# Fitting a minibinder to a Methanofastidiosum PIN domain

The target was a PIN domain protein from the archaeon Methanofastidiosum, and the sequence used may represent just one domain of it.

Target sequence: MYLLDTNILLEILLNQRKAEKCKEFIDHNIEEVIISDFSLHSIGVILLRYEKEEAFNVFIRDIAPTFKILSLPLSVYTNIYELKREYDLDFDDAYNFKISEFFNLILVTMDKDFDIIKDADILFL

Starting binder: QSRDARRFEREARRLLRRLDAIYRRVMRRIAAAADDDDGDGDDGERIERRVRRRYKRTKLWLNLKLFYHRLAQ

The site lay mostly on target helices. It combined hydrophobic residues (I12, L13, L47, A55, F59, I63) with acidic ones (D27, E54, D62) and a loop carrying I30 and E31. The 73-residue binder met it mainly through its second helix.

All structures were computed, and so was every verdict on whether a change strengthened, weakened or maintained binding. In each round, a script mutated the binder's parent sequence, meaning the best design so far.

## Along the binder's second helix

Round 1 introduced R53Q/K56R/L64S. Binder R53 had formed salt bridges with target E31 and E32, K56 had paired with E31, and L64 had rested against target I12 and K23. The variant was less likely to bind, by the model, and was dropped. Q53 and R56 still engaged E31, but S64 only grazed target I63. Losing leucine's nonpolar bulk was a plausible cause, though the mutations were not tested separately.

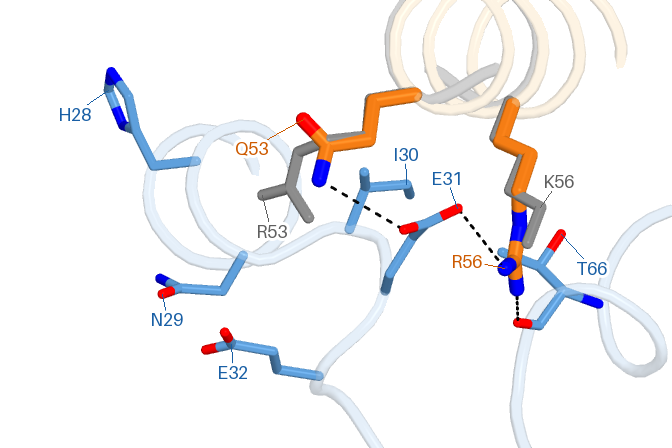
R53Q and K56R near target I30, E31, E32 and T66, with old side chains in gray, new ones in orange and target residues in blue. Dashes in these pictures mark polar contacts in a single prediction; the discussion ignores those that don't recur across predictions.

Round 2 tried Q1K/Y68H. Binder Q1 had no stable contact, while Y68 lay against target L13 and N15 and hydrogen-bonded to K23 and the I12 backbone. The pair was expected to make little difference, so the parent sequence stayed. H68 hydrogen-bonded to the backbones of target I12 and L13, suggesting that another ring with a hydrogen-bond donor could stand in for tyrosine.

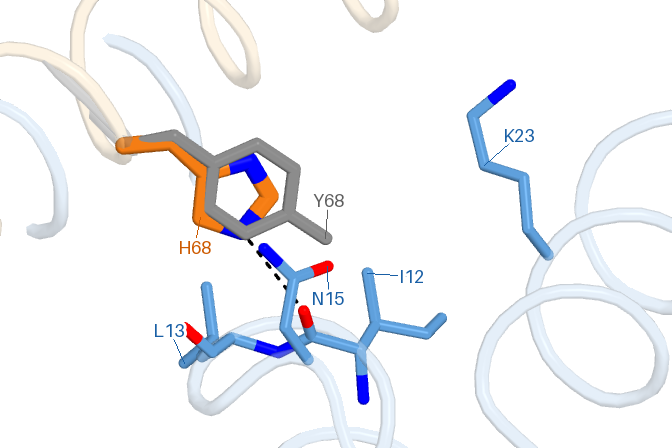
Y68H beside target I12, L13, N15 and K23.

## The pocket around target L13 and F59

In round 3 came L66F/F67D. Binder L66 had touched target V58, and F67 had sat among target L13, L47, A55, F59 and I63. This variant was far less likely to bind, by the model, and was discarded. No reliable bound structure emerged, so its contacts could not be read. Burying a charged aspartate in a hydrophobic pocket would be costly, which made F67D the main suspect.

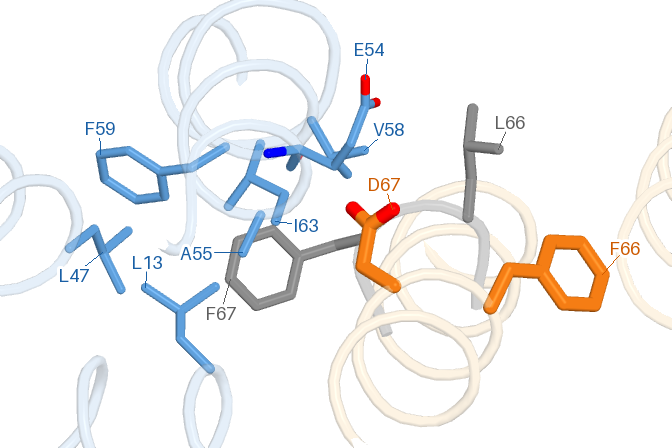
F67D and L66F with target L13, L47, A55, V58, F59 and I63.

Round 4 combined R57A/F67Y/Y68G. Besides the two aromatics, this changed binder R57, which had lain across target D27 and I30 and formed a salt bridge with D27. The combination was expected to hurt badly and was rejected. Y67 stayed in the pocket, hydrogen-bonding to the target L13 backbone but no longer touching L47. A57 hardly reached the target, and G68 made no lasting contact. Stripping two large side chains, one of them to helix-destabilizing glycine, could explain the result without blaming the tyrosine.

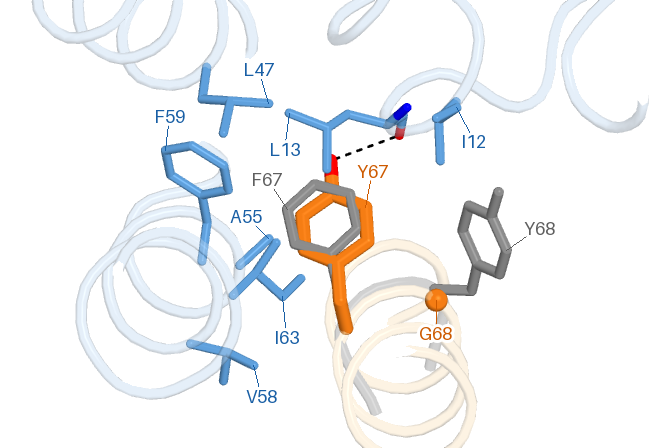
F67Y and Y68G among target I12, L13, L47, A55, F59 and I63.

## The target's I30–E31 loop and the binder's linker

Round 5 tested R24E/R53Q/K56M. Binder R24 had no steady partner, whereas R53 and K56 both formed salt bridges with target E31. The model found this design more likely to bind, and it became the parent sequence. Q53 hydrogen-bonded to E31, M56 packed against both I30 and E31, and binder R57 gained a hydrogen bond to the target D27 backbone. Methionine's nonpolar cover over I30 may have been worth more than an exposed salt bridge, although no mutation could be credited alone. R53Q had now appeared in both a loss and a gain, which cast more suspicion on its round 1 companions.

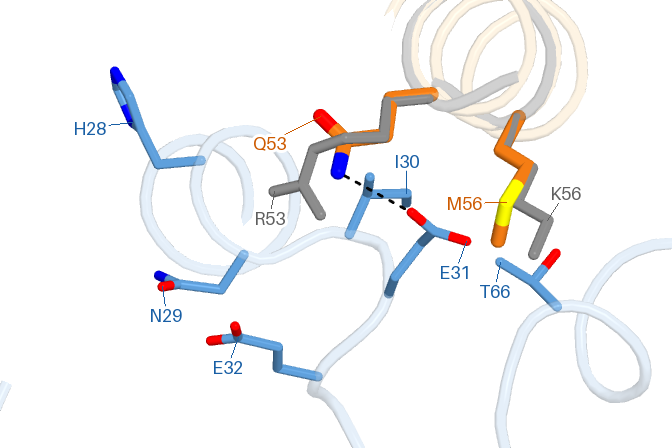
R53Q and K56M beside target I30, E31, E32 and T66.

Round 6 made D38G/D43A, in the binder's connecting loop and early in its second helix. Neither aspartate had held on to the target. Predicted binding was essentially unchanged, and the parent sequence was retained. The replacements made no steady contacts either, consistent with this region lying outside the interface.

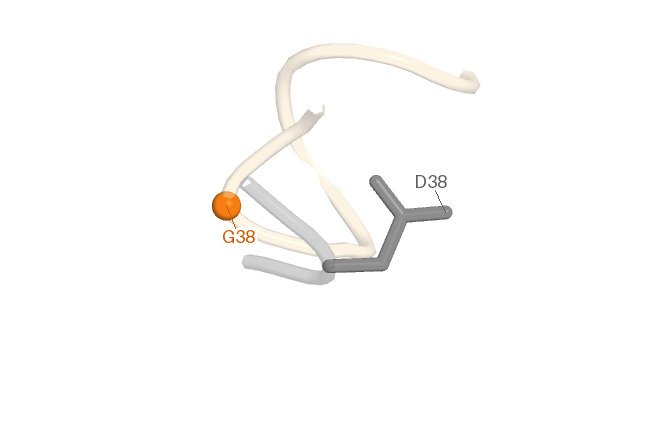
D38G, with the old binder laid onto the new pose and no target residue close enough to draw.

## The rim around target N15, D27 and K23

Round 7 brought Q53E/Y68F/R70V. Binder Q53 had hydrogen-bonded to target E31, Y68 to the I12 backbone, and R70 had packed on E54 and A55, forming a salt bridge with E54. These mutations were expected to hurt and were not kept. E53 put a negative charge near E31, F68 lost the hydrogen bond and the N15 contact, and V70 kept the packing without the salt bridge. Any might have contributed, but the contrast with histidine in round 2 suggested that position 68 benefited from a donor.

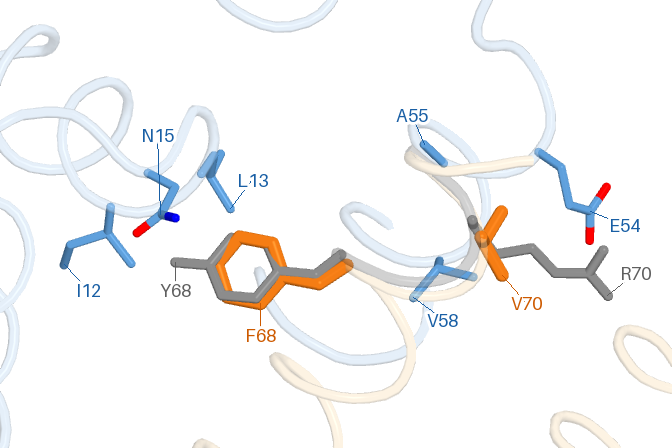
R70V and Y68F with target I12, L13, N15, E54 and A55.

For round 8 the mutations were Q1H/R57M. Binder Q1 was free of the target, while R57 gripped target D27 through both side chain and backbone. By the model, binding became less likely, so the parent sequence stood. M57 still packed on D27 and I30 but made neither polar interaction. Since H1 had no stable contact, this pointed fairly directly to arginine's charged, hydrogen-bonding tip.

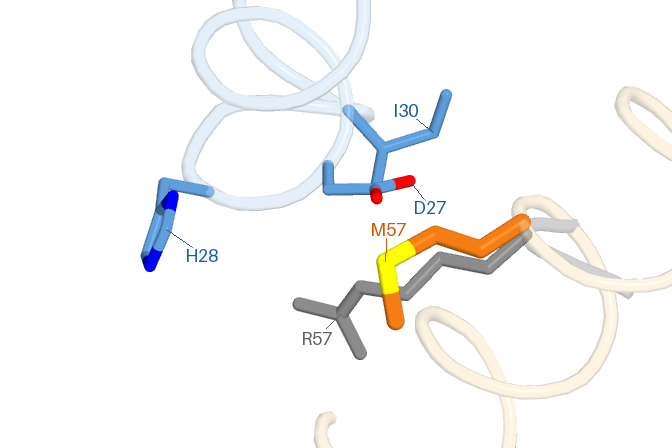
R57M next to target D27, H28 and I30.

Round 9 paired R13Q/L64S. Binder R13, on the first helix, had formed a salt bridge with target D62, and L64 had covered target I12 and K23. The pair was expected to hurt and was set aside. Q13 lost steady contact, and S64 again merely brushed target I63. Two setbacks sharing L64S suggested that serine was too small here, though it was never tested alone.

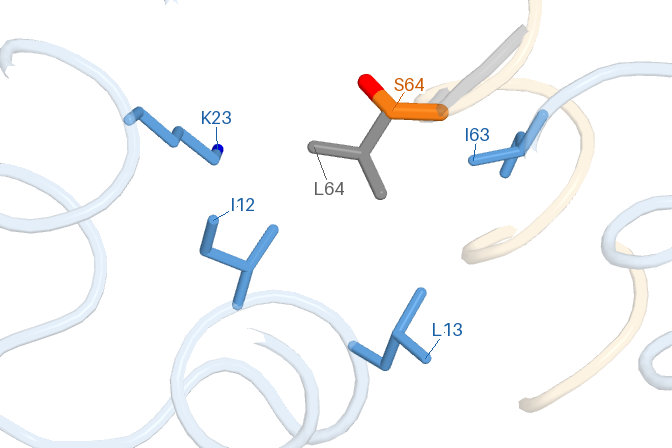
L64S near target I12, L13, K23 and I63.

Round 10 explored R52H/R57H/L64Y. Binder R52 and R57 had formed salt bridges with target E31 and D27, respectively, and L64 had packed on I12 and K23. The model rated the variant much less likely to bind, and it went no further. Both histidines stayed in contact but lost their salt bridges, as expected of a mostly neutral side chain. Y64 kept leucine's partners and added target I63, while binder W61 lost contact with target I26. The missing charges probably mattered, and crowding by tyrosine may have too.

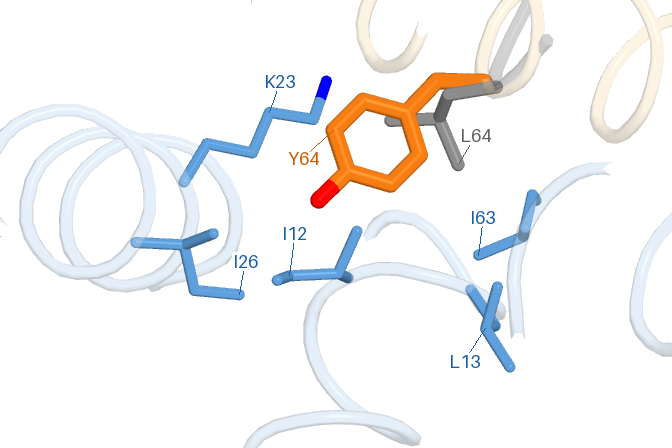
L64Y among target I12, L13, K23, I26 and I63.

## The edge at target E54

Round 11 applied D42E/R70E. Binder D42 had no steady contact, and R70 had its salt bridge with target E54. The change was expected to neither help nor hurt, and was not adopted. E70 still packed on E54 and A55 despite the reversed charge, so the salt bridge appeared dispensable.

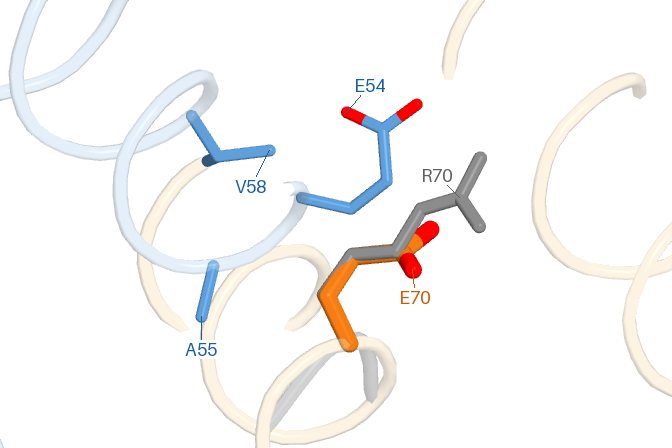
R70E beside target E54, A55 and V58.

Round 12 used E9R/M27Q/R70E, adding two mutations on the binder's first helix, where neither original residue held the target. Again the design was about as likely to bind, by the model, and the parent sequence remained. R9 just reached target E54, and E70 kept its packing despite sitting near that like charge. This made the lost salt bridge a less convincing explanation for round 7.

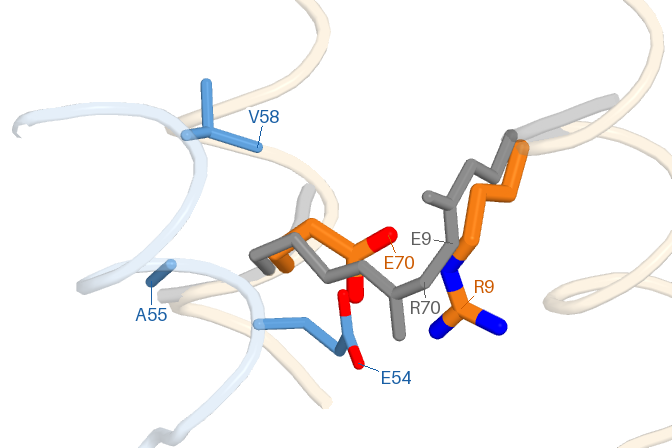
R70E and E9R around target E54, A55 and V58.

## From target I30 to D62

Round 13 introduced R13Q/Q53H/M56S. Binder R13 had paired with target D62, while Q53 and M56 had covered I30 and E31. The set was expected to hurt severely and was discarded. Q13 lost its salt bridge, H53 lacked the hydrogen bond to E31, and S56 touched only I30. Binder R52 also stopped packing on E31, and R57 lost its backbone hydrogen bond to D27, suggesting that this whole edge had loosened.

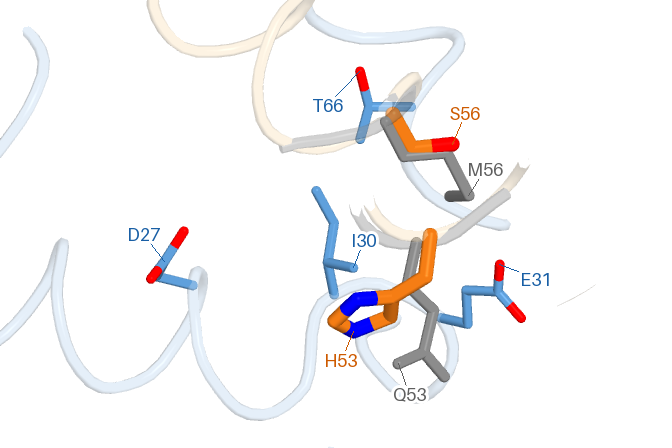
Q53H and M56S near target D27, I30, E31 and T66.

Round 14 tried M56V/N63Q/L66S. Binder M56 had spanned target I30 and E31, N63 had hydrogen-bonded to the D62 backbone, and L66 had touched V58. The result was less likely to bind, by the model, and was not carried forward. V56 reached only I30, Q63 lost the hydrogen bond, and S66 lost steady contact. Like serine, valine may have been too short for position 56, and it is also a poor helix former.

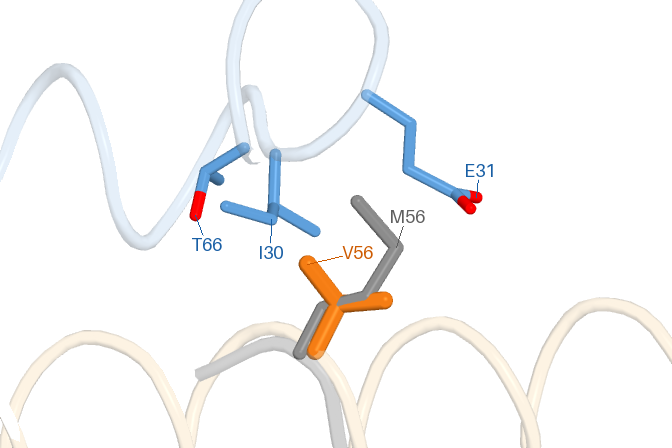
M56V beside target I30, E31 and T66.

In round 15, Q53E/M56K/N63A again altered the binder residues covering target I30 and E31 and bonding to the D62 backbone. The expected effect was roughly neutral, leaving the parent sequence in place. K56 packed on target I30, E31 and T66 and formed a salt bridge with E31, perhaps offsetting the acidic E53. The position 63 hydrogen bond and the R13 salt bridge both disappeared, while binder L16 and K59 moved against target D62. Neither interaction seemed essential in this setting.

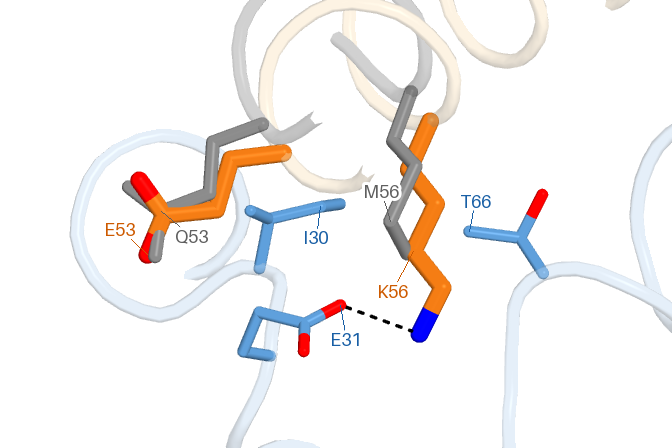
M56K and Q53E with target I30, E31 and T66.

## The outer surface of the second helix

Round 16 made R50E/H69N, at binder positions with no steady target contact. The mutations were expected to help and were kept. Neither new residue engaged the target, and binder L66 lost its contact with target V58, so the contacts did not explain the gain.

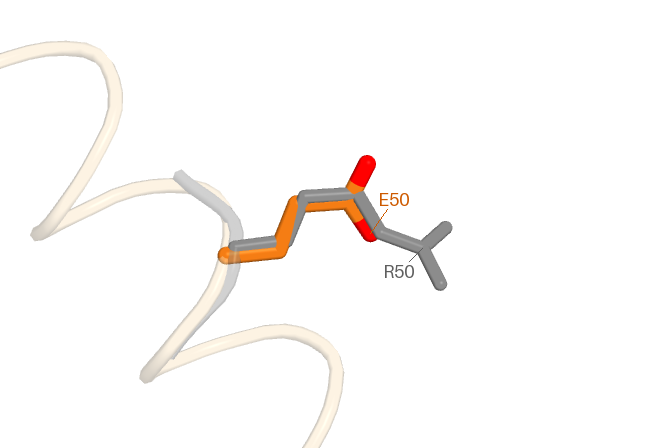
R50E, with no target residue close enough to draw.

## What this target wants

The round 16 design was the best overall. It carried R24E/R50E/R53Q/K56M/H69N, had a confidently predicted interface, and was more likely to bind than the starting binder, by the model.

Final binder: QSRDARRFEREARRLLRRLDAIYERVMRRIAAAADDDDGDGDDGERIEREVRQRYMRTKLWLNLKLFYNRLAQ

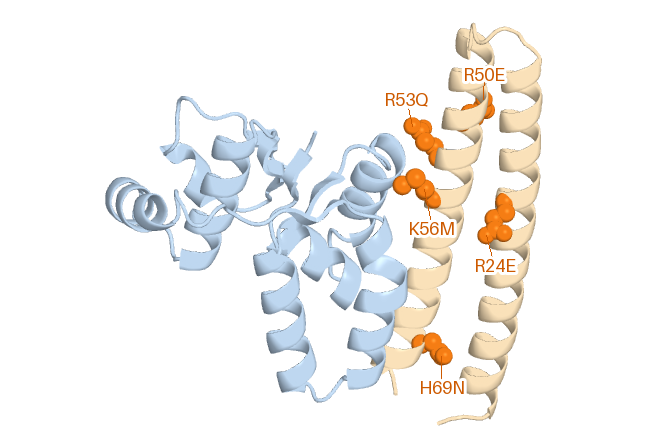
The final complex, with the target in pale blue, the binder in pale orange and side chains that differ from the start as orange spheres.

The predictions favored a helix that placed phenylalanine at binder position 67, in the pocket lined by target L13, L47, A55, F59 and I63. Beside it, they favored leucine at 64 and a ring able to donate a hydrogen bond at 68, either tyrosine or histidine. Binder L60, W61 and L71 also packed against the target but were never mutated.

On the acidic rim, the clearest preference was for arginine at binder position 57, facing target D27. Position 56 suited a long side chain such as methionine that reached both target I30 and E31, flanked by binder Q53 and R52. Binder position 70 tolerated either charge, and 63 tolerated alanine in one combination.

The predictions argued against a charge in the pocket, short side chains at binder positions 56 and 64, glycine at 68, and neutral replacements for R57. Most of these lessons came from mutations made together, so each remains an inference.